Binding the helical face of an integrase SAM-like domain with a nanobody

The chemical problem at this site was to cover a helical surface on which methionine, leucine, alanine and tryptophan lie beside polar and acidic side chains. Burying the first group sheds water favorably, whereas burying the second is costly without a hydrogen-bonding partner. The target was an integrase SAM-like N-terminal domain-containing protein from Acidobacteriota. All structures and outcomes here were computed, and none was measured.

Target sequence: MPGQKLVEYLMPFLLHLAASGLTKKTIQKRVDNVWVLRAEIIRKFQETPRLRKKSVTEIINALLENDGPLLYHSDSEEQQRSFESTCRKLRRHLTDSSARPESTH

Starting nanobody: QVQLQESGGGLVEAGGSLRLSCLGSGLVSSILITGWFRQAPGKEREFVASIITSSGSTNYADSVKGRFTISRDNAKNTVYLQMSSLKPEDTAVYYCAGLSRSGDLVWGQGTQVTVSS

Co-folded model of the target and the binder:
């Protein structure tokens, strides 16, 4: 059951991007890359049914270890680099959630 | 094709209340989550509140918990931000944003909220 759970899992990062000081165009590019990641995860479930036994967290962490999956049939190294940059930011966000500044204890 | 339009901003005294509206038009049924953000002069844009369309689940920044309430009126395609106990530090341009099923992040134009002491 990956589609709905993927959206809910990725939503905090998407909101984090929206709150950044980046331009709206740059934010949209990062959001687009997150949707590409979601599509790649769904494709991997279709290709490797065994992955359905793993949690969404396990799948995402594994894919992010190497700055995200290689995009099949990409015509642009720029697209791949942009995608990997977003994947690195997502990994950092998921890792830093325990290190966020505390407003209350 | 989703468009968002904020309204309801204005000048209000500290301790007062104000309700912002985010009216959606176009393919509004495709919006998965709507959020309110704000940006004061010289500061980074910050998250205020969000609501997930399918579940109605809400989330709030710590700085506004207990004072602000986000809600959605599906019949009017409108997301509201009810602001109470307003403080001068709430002064900012408030933006709504929606994330669609197609992956588009759509922003409104912003509405100014000014809280005088």
């Amino acid at each position: 059951m990956p589609g709905q759970k993927l959206v809910e899992y990725l939503m905090p990062f998407l909101l984090h991007l929206a709150a950044s000081g980046l331009t709206k165009k740059t934010i949209q590019k990062r959001v687009d890359n997150v949707w590409v990641l979601r599509a790649e995860i769904i494709r991997k479930f279709q290709e490797t049914p065994r992955l359905r036994k793993k949690s969404v967290t396990e799948i995402i962490n594994a894919l992010l270890e190497n700055d995200g999956p290689l995009l099949y049939h990409s015509d642009s190294e720029e697209q791949q680099r942009s995608f990997e940059s977003t994947c690195r930011k997502l990994r950092r966000h998921l890792t830093d959630s325990s290190a966020r500044p505390e407003s209350t204890h | 094709q989703v468009q968002l339009q904020e309204s309801g901003g204005g000048l209000v005294e500290a301790g007062g209340s104000l309700r912002l509206s985010c009216l959606g038009s176009g393919l509004v049924s495709s919006i998965l989550i709507t959020g309110w953000f704000r940006q004061a002069p010289g500061k980074e844009r910050e998250f205020v509140a969000s609501i997930i369309t399918s579940s109605g689940s809400t989330n709030y920044a710590d700085s506004v918990k207990g004072r602000f309430t986000i809600s959605r009126d599906n019949a009017k395609n409108t997301v509201y931000l009810q602001m109470s106990s307003l403080k001068p530090e709430d002064t900012a341009v408030y933006y709504c944003a929606g994330l669609s099923r197609s992956g588009d992040l759509v922003w409104g134009q912003g509405t100014q909220v000014t809280v005088s002491s």

Residues are numbered sequentially along each chain, without an antibody numbering scheme.

Round 1. The variant with I to Q at position 33 behaved as a poorer binder in prediction. In CDR1, I33 had rested against target M11 and L15, and the glutamine variant found no reliable pose. A polar amide was probably a poor match for these greasy neighbors.

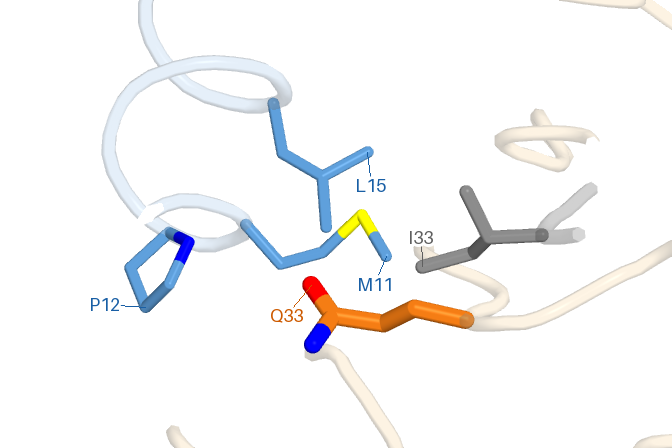
I to Q at position 33 near target M11, P12 and L15, with the old side chain gray, the new one orange and target residues blue. Only one of the repeated predictions is pictured each time, with dashes for its possible hydrogen bonds; the description keeps to bonds found in a majority of the models.

Round 2. Of the starting design and the variant with G to R at position 103, the better predicted binder was the starting design. This CDR3 glycine had hydrogen-bonded through its backbone to target Q28. With a long, charged side chain there, the nanobody could not be placed with confidence.

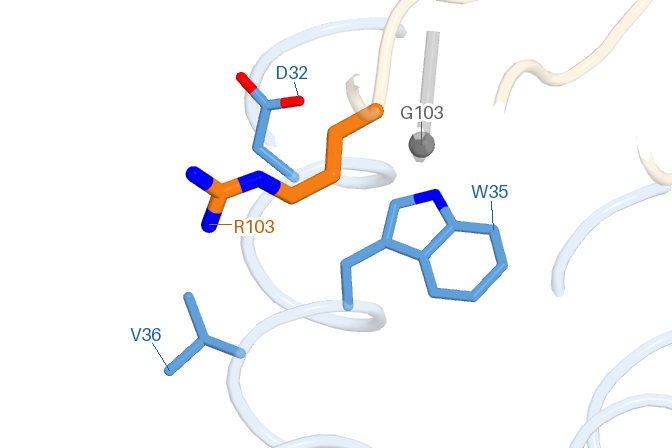
G to R at position 103, with target D32, W35 and V36.

Round 3. Bearing S to D at position 50 and L to R at position 105, the nanobody was predicted to bind less strongly. S50 in CDR2 had touched target L15, while L105 in CDR3 had met target A18 and made a backbone hydrogen bond to Q28. No dependable pose emerged. Both replacements brought charge to nonpolar contacts, so either could have been responsible.

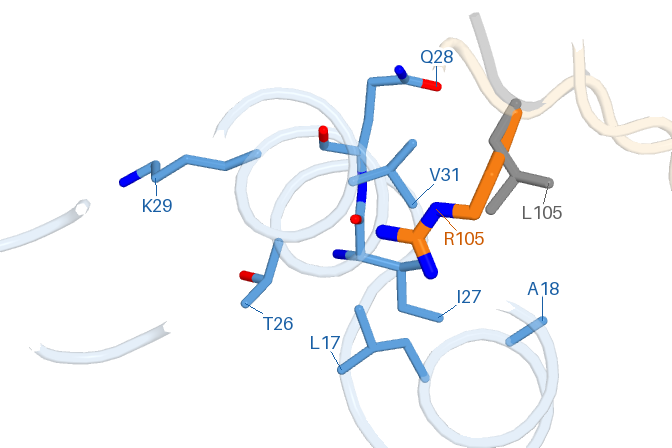
L to R at position 105, overlaid on the earlier pose, with target A18, I27, Q28 and V31.

Round 4. Computationally, the nanobody carrying L to V at position 105 bound less favorably than the starting design. Its placement was uncertain. Valine kept the hydrophobic character but may have been too short to reach target A18 as leucine had.

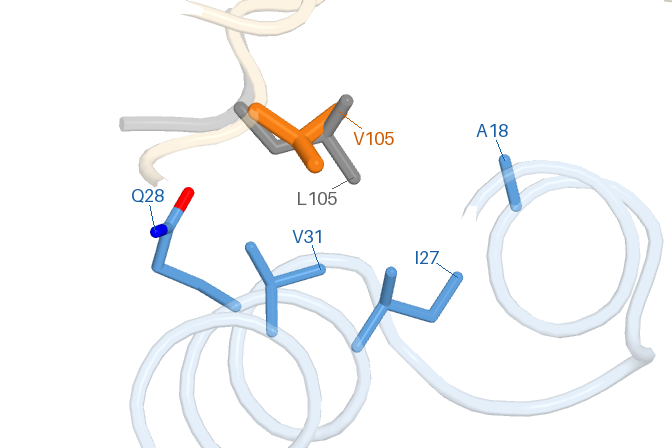
L to V at position 105, overlaid on the earlier pose, with target A18, I27, Q28 and V31.

Round 5. The variant with L to F at position 32 was modelled as a compromised binder. L32 in CDR1 had leaned on target W35. Aromatic rings can pair well, but this variant gave no trustworthy pose, perhaps because the flat ring fitted differently from leucine.

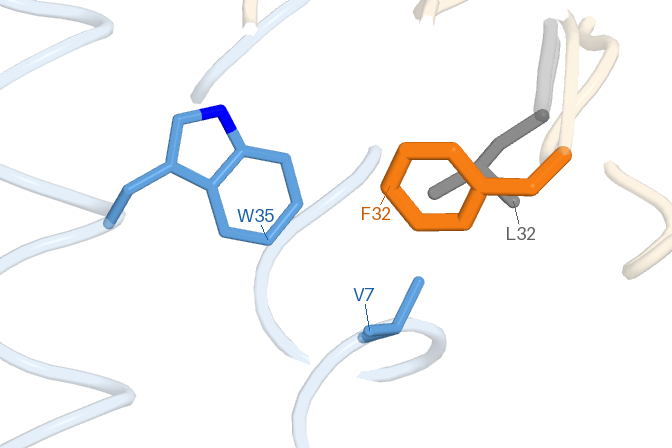
L to F at position 32, with target V7 and W35.

Round 6. Between the starting design and the variant with L to A at position 32, the prediction favored the starting design. The pose was again unresolved, and a methyl group would offer target W35 little surface. With both larger and smaller residues faring worse, leucine's size and shape seemed to matter.

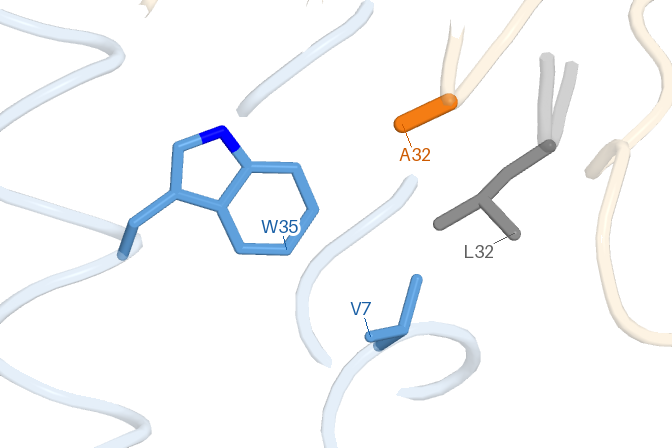
L to A at position 32, with target V7 and W35.

Round 7. With I to Y at position 33, the nanobody was expected to bind less strongly. No secure pose replaced isoleucine's fit against target M11 and L15. Together with the glutamine result, this suggested a preference for a compact, wholly nonpolar side chain.

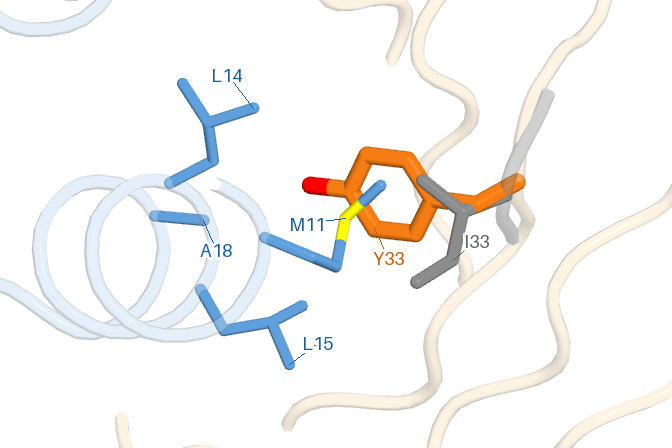
I to Y at position 33, with target M11, L14, L15 and A18.

Round 8. In the calculation, G to W at position 103 compared unfavorably with the starting design. The complex was too uncertain to show whether the backbone bond to target Q28 survived. The bulky indole may have been hard to accommodate so near the target helix.

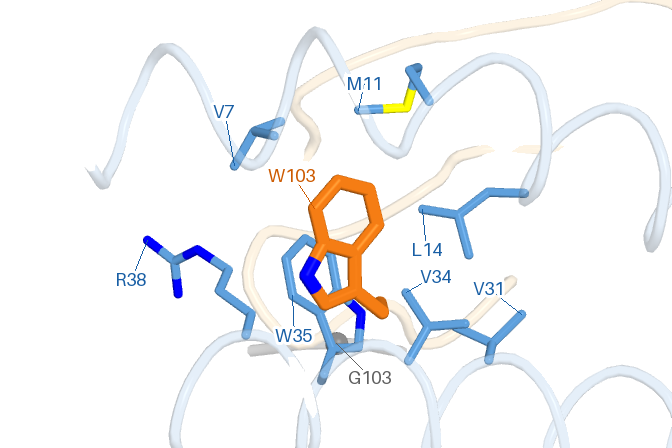
G to W at position 103, overlaid on the earlier pose, with target M11, L14, V31 and W35.

Round 9. The variant with G to D at position 103 behaved as a weaker predicted binder. It too lacked a settled pose. A carboxylate may have been ill suited to the spot beside target V31 and W35 where glycine had bonded to Q28.

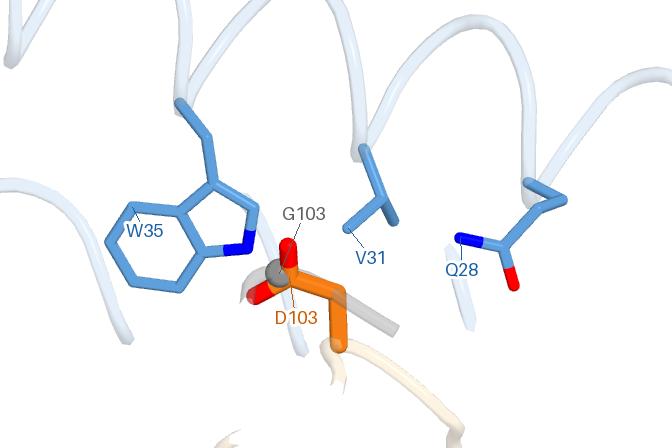
G to D at position 103, with target Q28, V31 and W35.

Round 10. Of the starting design and the variant with N to R at position 59 and D to E at position 104, the better predicted binder was the variant. In CDR2, N59 had made no lasting contact, whereas R59 lay against target M11 and P12, plausibly using its long aliphatic stem. Position 104 in CDR3 only grazed target Q28 before and after. Binder I33 traded target L15 for V7, binder I52 gained M11, and binder L99 lost M11 and L14. The contacts pointed toward arginine, but neither replacement was tested alone. Both were carried forward.

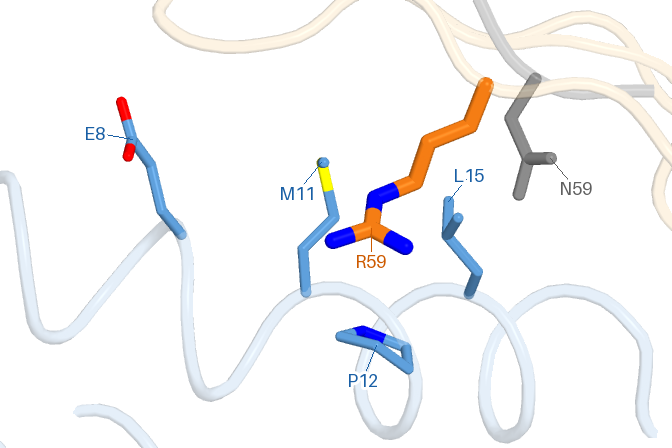
N to R at position 59, with target E8, M11, P12 and L15.

Round 11. Bearing G to H at position 103, the nanobody was predicted to bind far less strongly than the best design so far. Glycine's backbone bond to target Q28 gave way to an undefined pose. The polar ring may have fitted badly, though no contacts were available to explain the size of the loss.

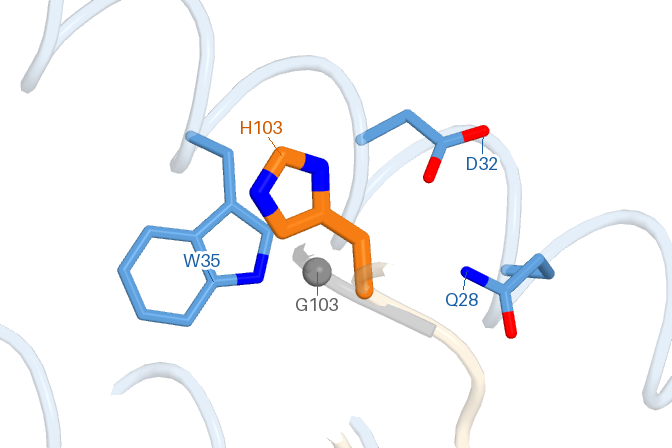
G to H at position 103, with target Q28, D32 and W35.

Round 12. Computationally, the nanobody carrying S to R at position 102 bound comparably to the best design so far. Both side chains merely brushed target W35, suggesting that this CDR3 position faced mostly solvent. Serine was retained.

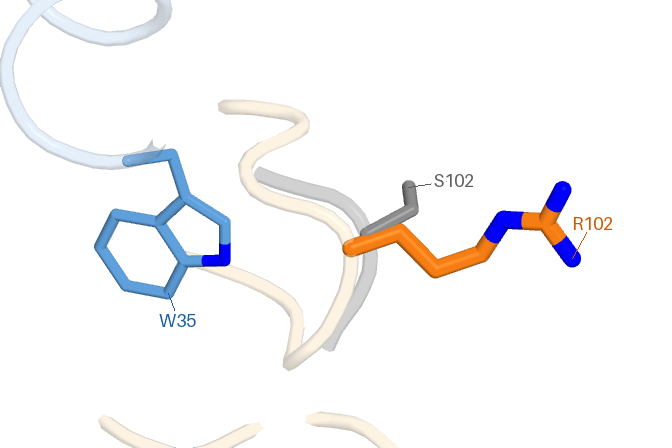
S to R at position 102, with target W35.

Round 13. The variant with S to G at position 102 and G to T at position 103 was modelled as a severely compromised binder. G102 lost serine's faint contact with target W35, and although T103 kept the backbone bond to Q28, the pose moved. Binder I33 left target V7, R59 left target M11, and the backbone of binder R101 lost its bond to target W35. New contacts of binder F37 with target L15 and binder L105 with target A18 apparently did not compensate. Moving the glycine may have reshaped the loop, but the two effects could not be separated.

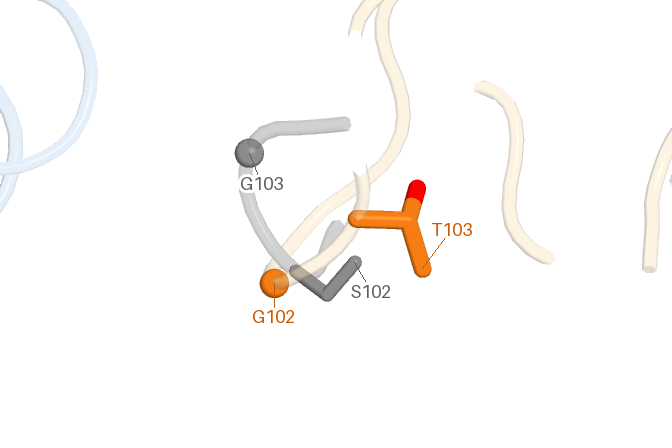
G to T at position 103 and S to G at position 102, with the old binder overlaid on the new pose and no target residue near enough to draw.

Round 14. Between the best design so far and the variant with E to S at position 104, the prediction favored the former. Either residue only skimmed target Q28, and binder S55 even gained a hydrogen bond to target E8. The contacts did not explain the decline.

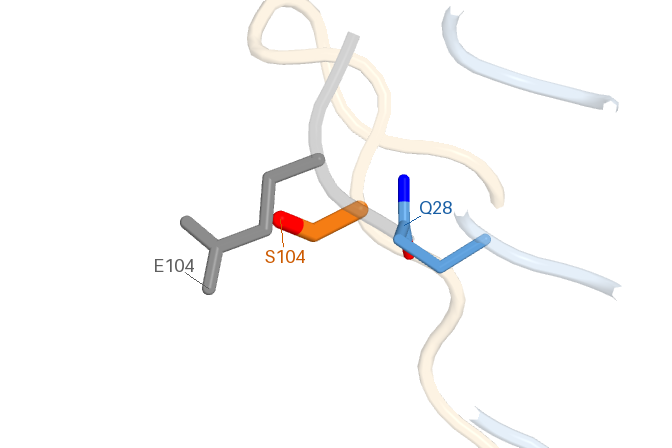
E to S at position 104, with target Q28.

Round 15. With L to W at position 105, the nanobody was predicted to bind more strongly. Leucine's backbone bond to target Q28 disappeared, but tryptophan spread over target L14, L15 and A18 and hydrogen-bonded to the L14 backbone, presumably through its indole NH. Binder L99 regained target L14, while framework W107 lost target K24. A broad ring with its own donor seemed to fill a space that valine could not. W105 was carried forward.

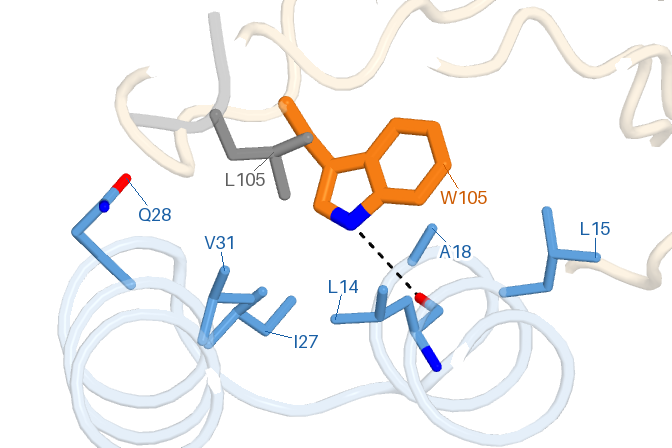
L to W at position 105, with target L14, L15, A18 and Q28.

Round 16. In the calculation, G to F at position 103 bound less favorably than the best design so far. Phenylalanine preserved the backbone bond to target Q28 and added contact with W35. However, binder I33 lost target V7, and binder R101 lost its backbone bond to target W35. The ring may have won its contact by displacing neighboring parts of the interface.

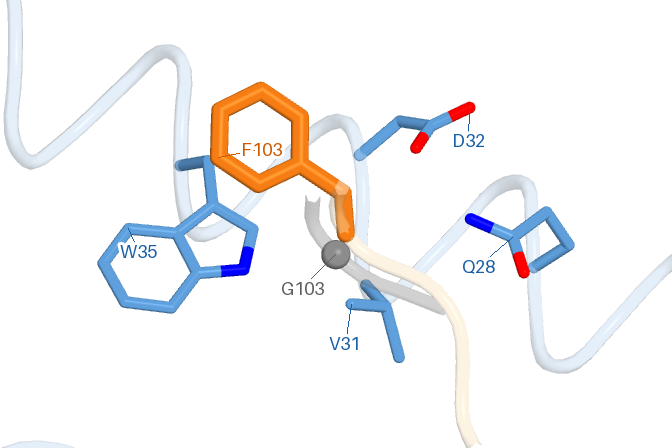
G to F at position 103, with target Q28, V31, D32 and W35.

Round 17. The variant with E to S at position 104, now alongside W105, behaved as an equivalent binder in prediction. Serine hydrogen-bonded to target Q28, which glutamate had hardly reached, but an exposed bond may gain little over bonding to water. Given round 14, the effect seemed to depend on the surrounding design. E104 stayed.

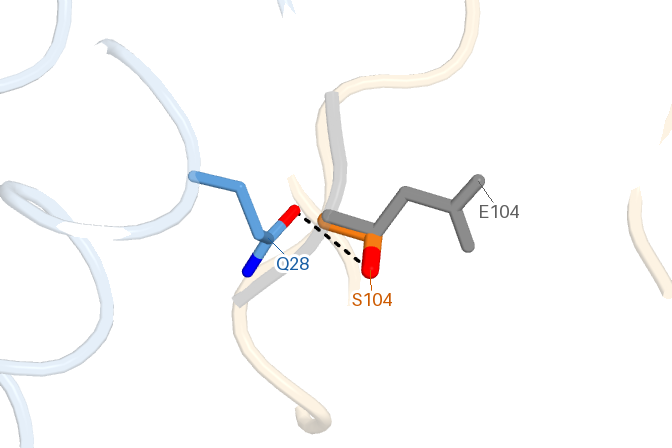
E to S at position 104 in the W105 design, with target Q28.

Round 18. Of the best design so far and the variant with G to P at position 103, the better predicted binder was the variant. Proline kept the backbone bond to target Q28, presumably through its carbonyl, and nestled against V31 and W35. Binder R101 lost its backbone bond to target W35, as it had with phenylalanine, but I33 held on to target V7. The compact nonpolar ring may have filled a shallow space and stiffened the loop in a way the other replacements here could not. P103 was carried forward.

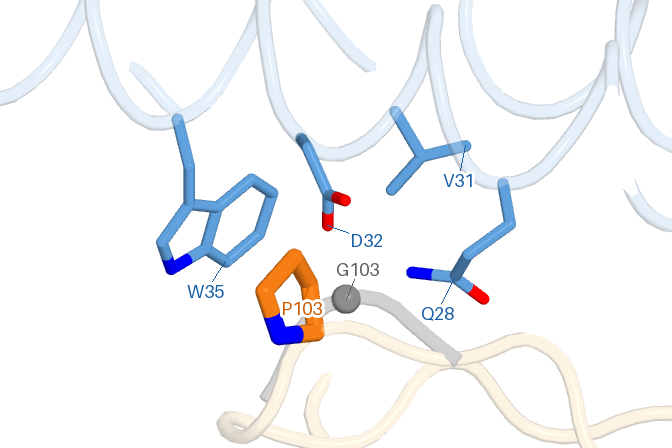
G to P at position 103, with target Q28, V31, D32 and W35.

Round 19. Bearing S to W at position 50, the nanobody was predicted to bind far less strongly. Tryptophan touched target L15 as serine had, and framework F37 gained L15 too. However, binder I52 lost target M11, and R59 lost both M11 and P12. The large ring probably wedged CDR2 away from the helix, and S50 was retained.

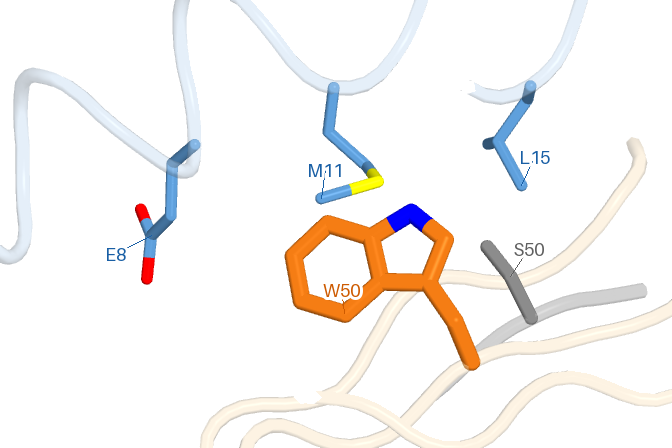
S to W at position 50, with target E8, M11 and L15.

The best design overall carried R59, P103, E104 and W105. It was predicted to bind far better than the start, with a confidently modelled interface.

Final nanobody: QVQLQESGGGLVEAGGSLRLSCLGSGLVSSILITGWFRQAPGKEREFVASIITSSGSTRYADSVKGRFTISRDNAKNTVYLQMSSLKPEDTAVYYCAGLSRSPEWVWGQGTQVTVSS

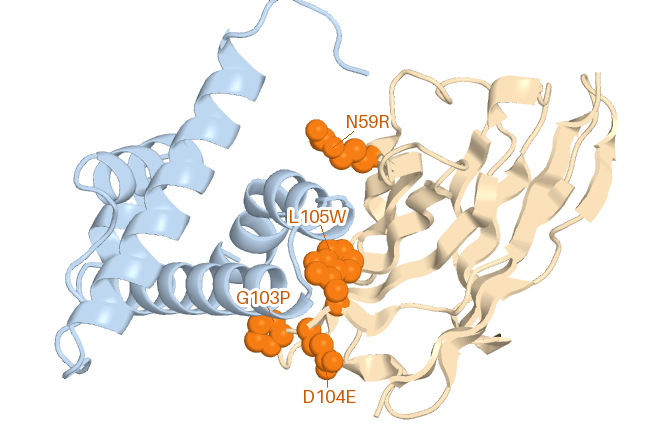
The final complex, with the target pale blue, the binder pale orange and side chains that differ from the start as orange spheres.

For this target, the predictions favored closely fitted nonpolar cover, secured by hydrogen bonds. In CDR3, that meant tryptophan at 105 over target L14, L15 and A18, and proline at 103 against target V31 and W35 with its backbone bonded to Q28. CDR1 favored medium aliphatic side chains, with L32 on target W35 and I33 on target V7 and M11. In CDR2, the preferred arrangement was a small serine at 50 and a long arginine at 59 reaching target M11 and P12, though arginine arrived only together with E104. Binder I52, S55 and L99 and framework F37, R45, F47 and W107 completed the interface but were never varied.

The predictions disfavored resizing L32, larger or polar residues at 33, shortening 105, bulk at 50, and charged or aromatic residues at 103. Charge at 50 and 105 fared poorly as a pair. Positions 102 and 104 were peripheral and offered no gain when changed alone. Added contact did not ensure better predicted binding, particularly when it cost the nanobody its hold around target V7, M11 and P12.